The target was a DUF4265 domain-containing protein from Gammaproteobacteria.

Target sequence: MNQSGDEMTRHQRIVFRLERDEDGYPPSDYERLWAKPLPGGNYLIDNIPFFVMGISAGDEVSVRNEDGELIFDRLIKRSGASTFRLIPVDPSDSEKFRADFEALGCSVECHRRLGLIAASVPEFAPIQPFLDYLVEGQEKGVFDVEEGALRHELAV

Starting nanobody, numbered sequentially along its chain: QVQLVESGGGLVQAGGSLRLSCAASGFTDNVKLMNWFRRAPGKEREFVAAINLPFGLIFYTDSVQGRFTISRDHAKNTVSLQMNSLRPEDTAVYYCAALEVGGSRAEAYWGQGTRVTVSA

Here is the predicted structure of the unmutated complex.
């Protein structure tokens, strides 16, 4: 009977199966992402993946319902957001990198236990200032970078 | 709530200049970018220029580099686009946009658009 839900009561979690390498990375078989339902039964991804490859915030996906869990089925429509993951060499630098990424216009989530920083570069943000920041950091050896999904067009 | 109003569009001959303005209100410290986008007839919206507010970084799409200048008047809370050496292919509706970023969330706000027509 309670249909007066707000934005938080409409979010659901979608389960993504992860392929683990021989070293056991990522440290889980699954990653759960928040998503908002769309008319017609698809979902928009509403947080930044730490491990899933090829998925970005704002992507439209389809699901299968298995015993009350929503399982990722297919990527339906790509958003324009690009996704990167960073591991600071010195974990005490994590707050500095998070703050700098937000100031560059990126949405950020931090995985405290693993020391990962997941950054989403929204479609409306130019990606080059962010890429320049990443190159400088790699050259200085202050973090390692993984590209989760690249959706921006790069300048030649 | 963030609100954006563009002005300054019009008809101009190729080689001419126009200055667009975007009046902004309702900004919080979470607004990180002010952008100009444009949509030419029959095309999708494309990025033109951005100014990053915390760092003052400026970025242009290649086709306008050296001809367009984005600038910001902090006191009047406006962003302008000076468009020089205009070409017919610059004809489009130009949109001011702002991006709020906080934690894991980003939200874009758009103005209504102002039309620029560059005649041969």
């Amino acid at each position: 009977m309670n249909q007066s839900g707000d934005e938080m009561t409409r979010h659901q979690r979608i389960v993504f199966r992860l392929e683990r390498d021989e070293d056991g990375y990522p440290p889980s078989d699954y990653e759960r992402l928040w998503a908002k339902p769309l008319p017609g039964g698809n979902y928009l991804i509403d947080n930044i993946p730490f491990f899933v490859m090829g998925i970005s915030a704002g992507d439209e996906v389809s699901v299968r319902n298995e015993d009350g869990e929503l399982i990722f089925d297919r990527l339906i429509k790509r958003s324009g957001a690009s996704t990167f993951r960073l591991i600071p060499v010195d974990p005490s630098d994590s707050e500095k990198f998070r703050a700098d990424f937000e100031a560059l216009g990126c949405s950020v989530e931090c995985h405290r236990r693993l020391g990962l920083i997941a950054a989403s570069v929204p479609e409306f943000a130019p990606i080059q200032p962010f890429l320049d920041y990443l190159v400088e950091g790699q050259e200085k050896g202050v973090f390692d970078v993984e590209e989760g999904a690249l959706r921006h067009e790069l300048a030649v | 709530q963030v609100q954006l109003v563009e002005s300054g569009g019009g008809l101009v001959q190729a080689g001419g200049s126009l200055r667009l303005s975007c009046a902004a209100s309702g900004f919080t410290d979470n607004v990180k970018l002010m952008n100009w986008f444009r949509r030419a007839p029959g095309k999708e919206r494309e990025f033109v220029a951005a100014i990053n507010l915390p760092f003052g970084l400026i970025f242009y799409t290649d086709s306008v580099q050296g001809r367009f200048t984005i600038s910001r008047d902090h006191a009047k809370n406006t962003v302008s686009l000076q468009m020089n050496s205009l070409r017919p292919e610059d004809t489009a509706v130009y949109y001011c946009a702002a991006l709020e970023v906080g934690g894991s969330r980003a939200e874009a706000y758009w103005g209504q658009g102002t039309r620029v027509t560059v005649s041969a």

All structures and binding outcomes described here were computed, not measured.

In round 1, the binder edit G103->S scored far below the starting design, which served as the reference. The backbone of this CDR3 glycine had hydrogen-bonded to target E102 and to the backbone of target V108. Glycine allows turns that other residues resist, so serine may have strained the loop, but no reliable pose emerged to confirm this.

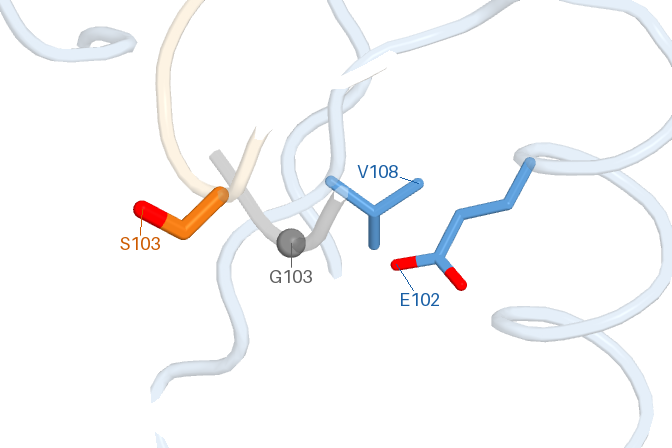
Binder edit G103->S, with the old residue in gray, the new in orange, and target E102 and V108 in blue. These views use one predicted model apiece and draw its polar contacts as dashes; the text follows the consensus of the predictions, so the two can differ.

Round 2 tried G103->P, which was predicted to diminish binding. Proline, which has no backbone NH to donate, lost the glycine's hydrogen bonds and only grazed the target. Binder G102 gained a hydrogen bond to target S107, and binder S104 shifted from target E109 to D46 and N47, while binder K32 left target E102. The new contacts apparently did not repay the losses.

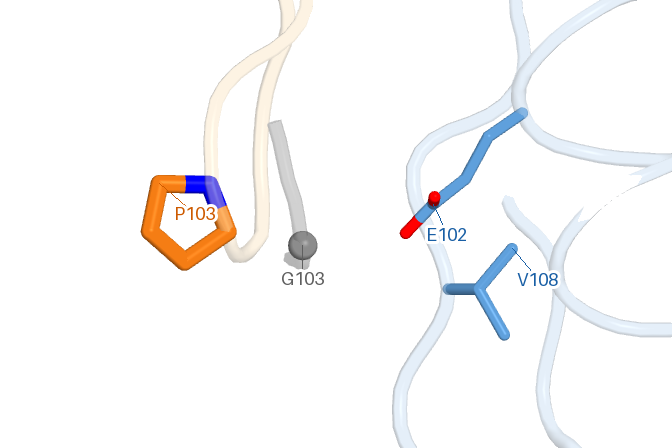
Binder edit G103->P beside target E102 and V108.

A108->S, in round 3, scored level with the reference and was not kept. Both side chains at this CDR3 position rested against target F124, suggesting that the contact tolerated a small hydroxyl group without profiting from it.

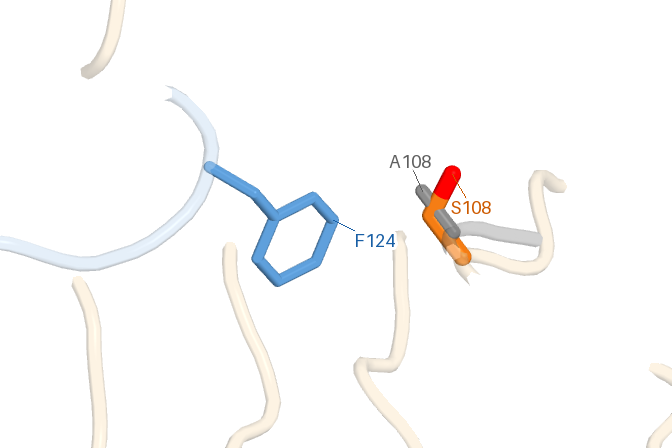
Binder edit A108->S beside target F124.

Round 4 combined L99->Y/G103->H and scored far below the reference. In CDR3, L99 had lain against target P122. Both edits brought bulky rings into the loop, so crowding was plausible, but the complex could not be modelled with confidence and neither edit could be singled out.

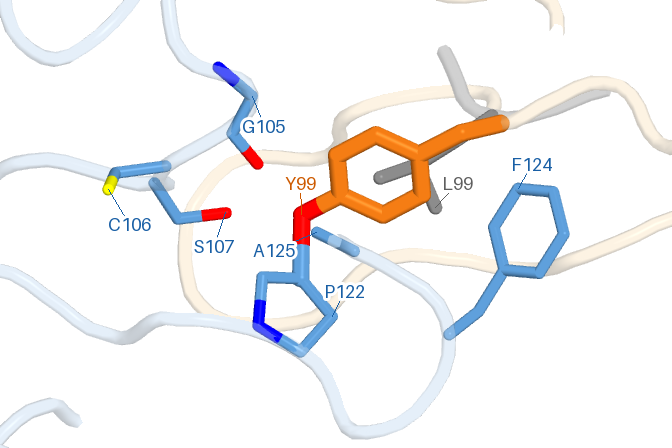
Binder edit L99->Y near target S107, P122, F124 and A125.

In round 5, A50->D/S104->M/A106->L was predicted to diminish binding greatly. Binder A50 in CDR2 and A106 in CDR3 had sat against target P126 and P122, respectively, and binder S104 against target E109. No dependable pose resulted. A charge beside a nonpolar proline ring, or extra bulk where small residues had fitted, could have been responsible.

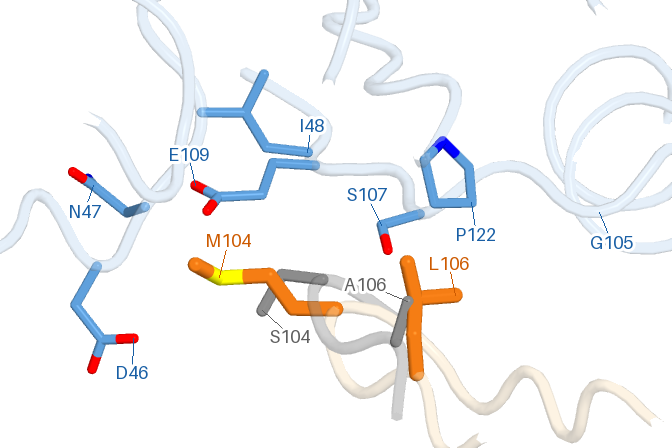
Binder edits S104->M/A106->L near target D46, N47, E109 and P122.

F55->L/F59->D/R105->G scored below the reference in round 6, and the binder adopted a different pose. Its CDR2 residue 55 moved from target D100, A103 and L104 to D46, N47, I48 and A57, while its new D59 formed salt bridges with target R10 and K36. The salt bridge from binder R105 to target D46 disappeared. The rearranged charges may have steered the binder into a less favorable orientation.

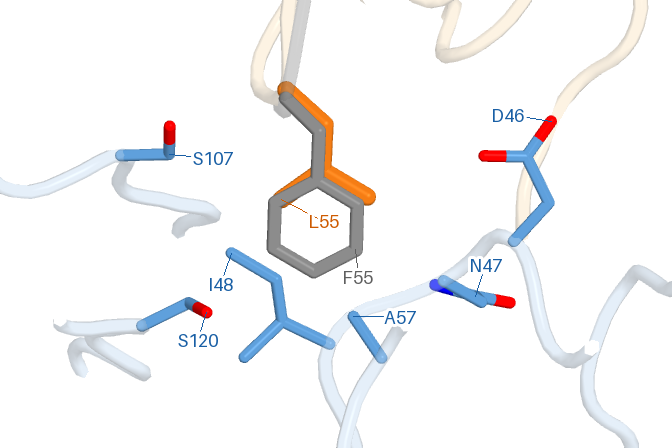
Binder edit F55->L near target D46, N47, I48 and A57, with the old binder laid onto the new pose.

Round 7 paired F55->L/S104->R and was predicted to diminish binding. Binder F55 had covered the target helix at A103 and L104, and binder S104 had touched target E109. Arginine might seem a good partner for that glutamate, but it needs much more room than serine. Without a trustworthy pose, the cause stayed open.

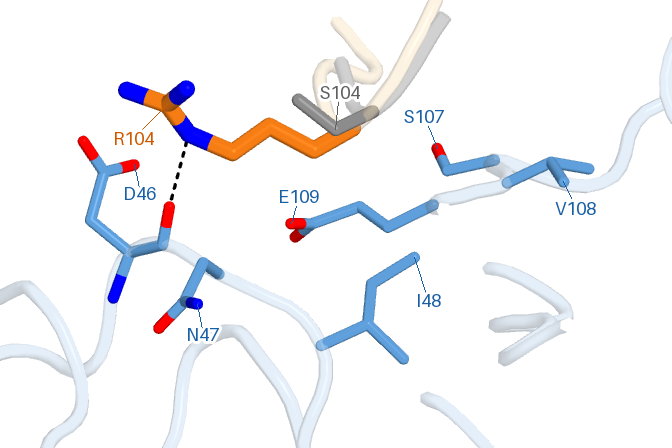
Binder edit S104->R near target D46, N47, I48 and E109.

The single edit K32->N scored far below the reference in round 8. This CDR1 lysine had leaned on target E102, and the variant could not be placed reliably. Asparagine is shorter and neutral, so it probably lacked the reach or the charge that suited an acidic neighbor.

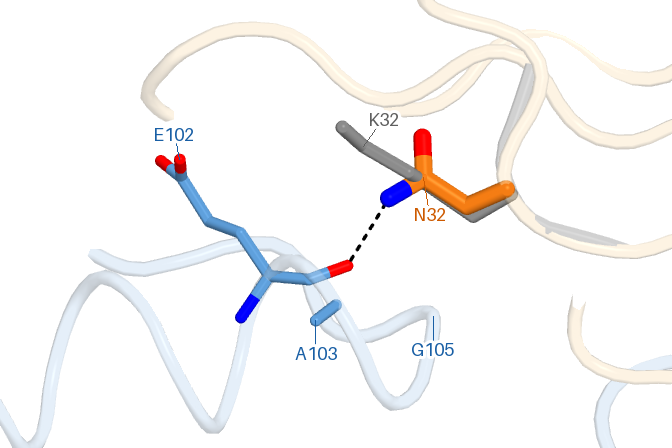
Binder edit K32->N beside target E102, A103 and G105.

In round 9, L33->I/G103->S/A108->V was predicted to boost binding and became the reference. In CDR1, I33 reached target P126 as well as A125, while binder V108 stayed against target F124. Binder S103 gave up the glycine's hydrogen bonds, but binder V101 and the G102 backbone engaged target S107, and binder K32 met target G105. Because G103->S alone had fared so poorly, the two branched hydrophobic residues presumably offset or altered its effect, though their shares could not be separated.

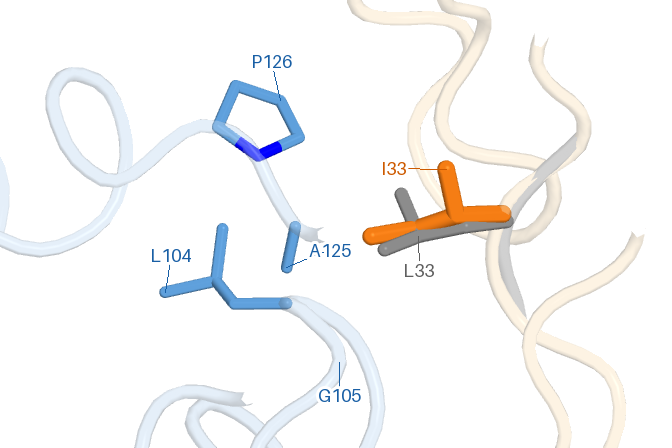
Binder edit L33->I beside target L104, G105, A125 and P126.

Round 10, P54->F/F55->M/V101->A, scored far below the new reference. Binder F54 only brushed target A103 despite its size, and binder M55 kept target A103 and L104 but not D100. Binder A101 no longer reached target G105, C106 and S107. Thinner packing in both CDR2 and CDR3 was a likely cause.

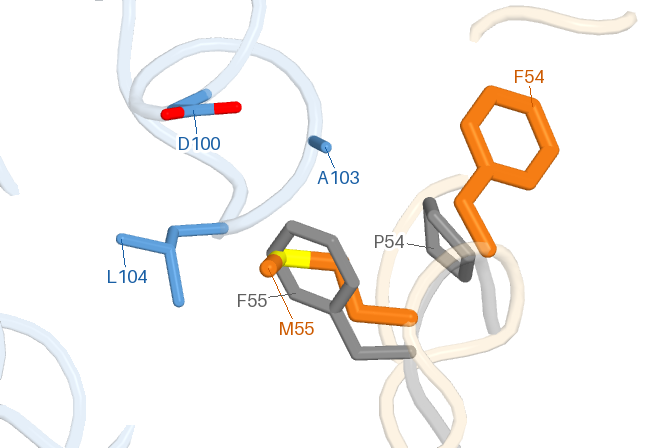
Binder edits P54->F/F55->M beside target D100, A103 and L104.

I33->V/S103->R/S104->R, in round 11, was predicted to diminish binding sharply. In the reference, binder S104 hydrogen-bonded to target D46 and nestled against N47. Adjacent arginines may have overfilled this site, and valine shortened the side chain facing target A125 and P126, but the modelled pose was too uncertain to tell.

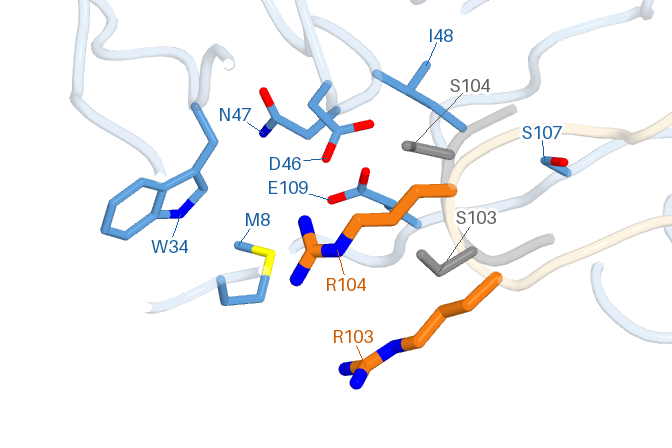
Binder edits S103->R/S104->R near target W34, D46, N47 and E109.

Round 12 tested F55->L alone, which scored above the reference and was carried forward. Leucine kept the hydrophobic contact with target A103 and L104 and dropped that with D100. Meanwhile, binder S104 traded a hydrogen bond to target D46 for one to E109. A compact aliphatic side chain seemingly suited this helix, a benefit not seen in rounds 6 and 7, where the background and accompanying edits differed.

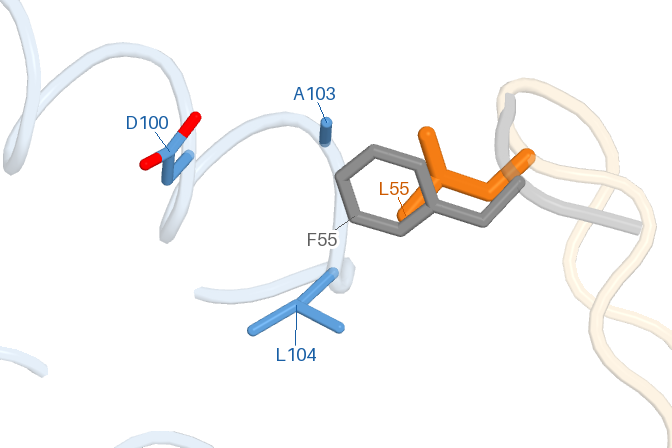
Binder edit F55->L beside target D100, A103 and L104.

In round 13, the CDR2 pair P54->V/F59->V was predicted to boost binding, and it became the reference. Binder V54 settled against target A103, which proline had by then only skimmed. Binder V59 kept target P126 and exchanged the polar Q128 for P129. Better nonpolar matching at one or both sites may have outweighed the loss of binder L99's contact with target P122.

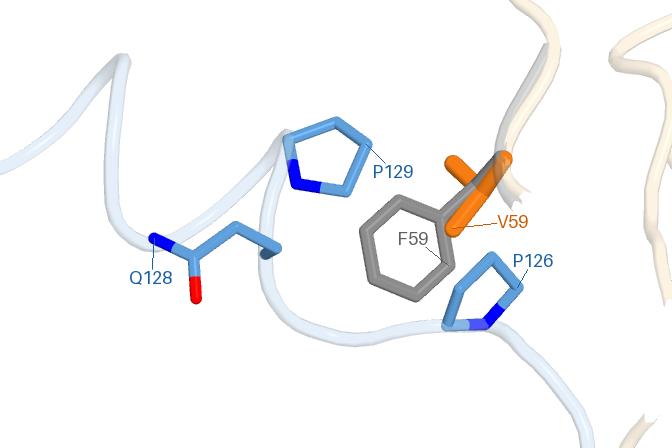
Binder edit F59->V beside target P126, Q128 and P129.

S104->T left predicted binding essentially unchanged in round 14, so serine stayed. Serine had touched target N47 and hydrogen-bonded to E109, whereas threonine touched and hydrogen-bonded to target D46. A small hydroxyl side chain could apparently use either acidic partner.

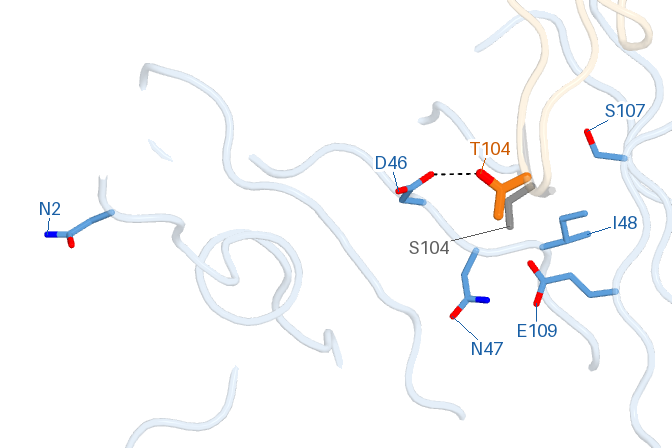
Binder edit S104->T near target D46, N47 and E109.

Round 15 introduced V59->F/S104->R and scored far below the reference. Binder F59 lost target P129. Binder R104 lay against target D46 and N47, replacing the hydrogen bond to E109 with one to the D46 backbone but forming no salt bridge. Binder N52 also lost its bond to the backbone of target L104. Either edit could have contributed.

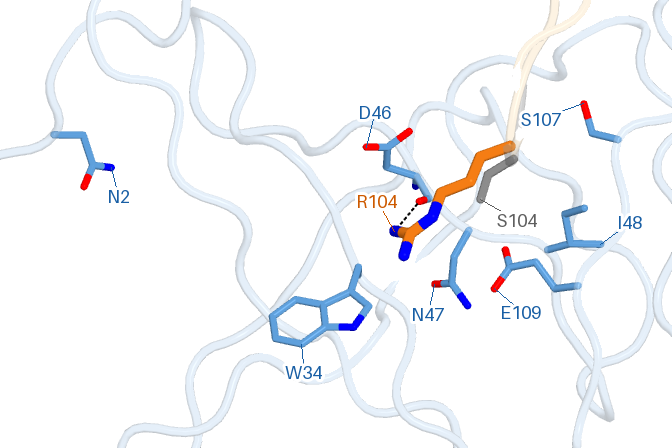
Binder edit S104->R near target W34, D46, N47 and E109.

With L55->W/V108->Y, round 16 was predicted to diminish binding severely. Binder L55 had fitted against target A103 and L104, and binder V108 against target F124. No convincing pose was found, perhaps because a large aromatic ring overfilled one or both sites.

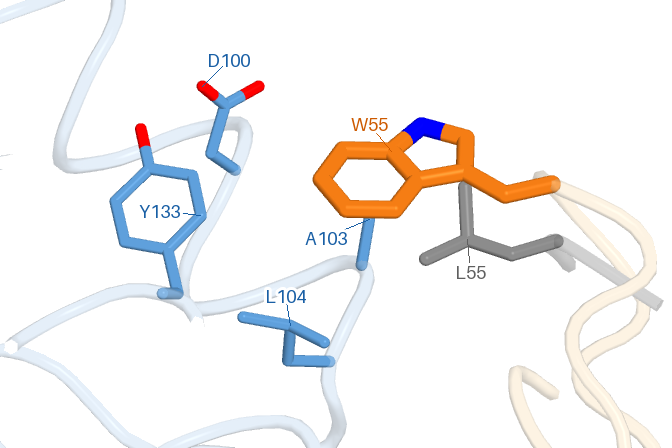
Binder edit L55->W near target D100, A103, L104 and Y133.

L55->H/L57->D/S103->R scored far below the reference in round 17. Binder H55 still met target A103 and L104, but binder D57 lost leucine's light touch on target L104 and P129, and binder R103 made only glancing contacts. Elsewhere, binder R45 left target F124, and binder N52 and S104 lost hydrogen bonds to target L104 and E109, respectively. Polar groups facing a hydrophobic patch, or bulk in CDR3, may have loosened the wider interface.

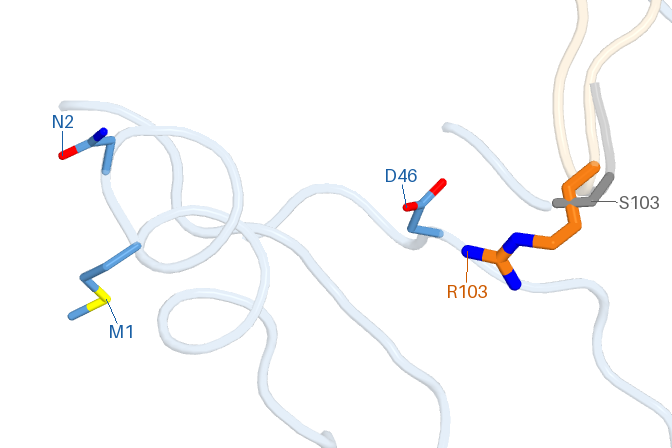
Binder edit S103->R near target M1, N2 and D46.

In round 18, L99->I/V101->K scored about even with the reference and was not adopted. Binder I99 added target P122 to its contacts with F124 and A125. Binder K101 kept target S107 and swapped G105 for E102 and C106. The broader contact brought no net predicted gain.

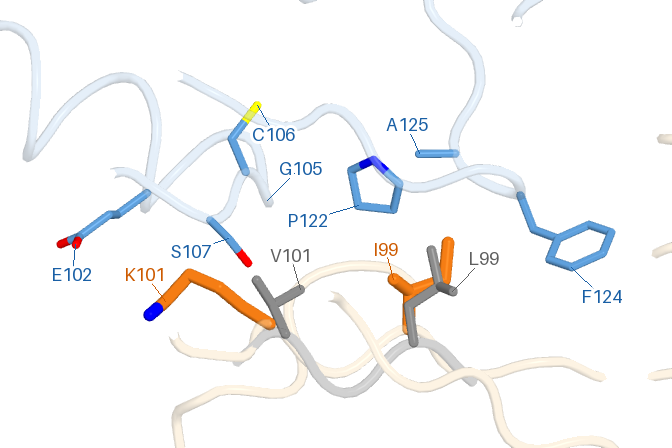
Binder edits L99->I/V101->K near target E102, S107, P122 and F124.

The best design overall was the reference from round 13, carrying L33->I/P54->V/F55->L/F59->V/G103->S/A108->V. It scored far above the start, and its interface was predicted with confidence.

Final sequence: QVQLVESGGGLVQAGGSLRLSCAASGFTDNVKIMNWFRRAPGKEREFVAAINLVLGLIVYTDSVQGRFTISRDHAKNTVSLQMNSLRPEDTAVYYCAALEVGSSRAEVYWGQGTRVTVSA

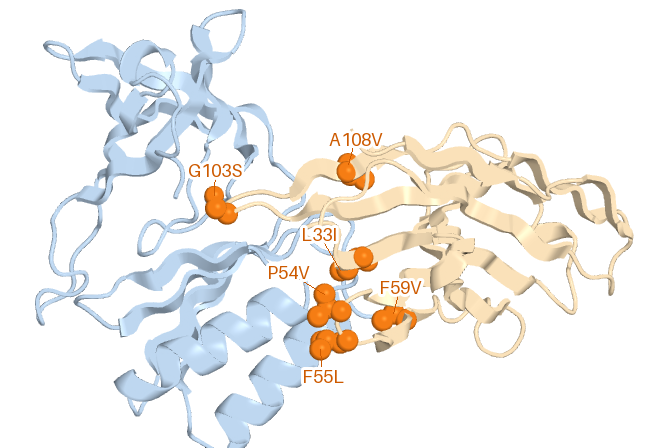
The whole final complex, with the target in pale blue, the binder in pale orange, and side chains that differ from the start as orange spheres.

The predictions favored a binder that covered two largely nonpolar target patches. On the first, from target P122 to P129, binder F37, R45, L99, V108 and W110 surrounded target F124, and binder N35 hydrogen-bonded to its backbone. Binder I33, F47, A50, V59 and A106 covered the neighboring alanine and prolines. The second, the target helix at A103 and L104, was best served by medium-sized aliphatic side chains at binder 54 and 55, with binder N52 bonding to the helix backbone.

On the polar side of the site, the predictions favored lysine at binder 32, a backbone hydrogen bond from binder G102 to target S107, and serine or threonine at binder 104. The best design also retained the salt bridge from binder R105 to target D46. Binder 103 did best when small, although serine there scored well only alongside I33 and V108.

The predictions disfavored asparagine at binder 32 and proline at 103. With less certainty, because these edits came only in combinations, they also argued against arginine at binder 103 or 104, larger aromatic rings at 54, 55, 99 or 108, and aspartate at 50, 57 or 59, which faced the target's nonpolar surface.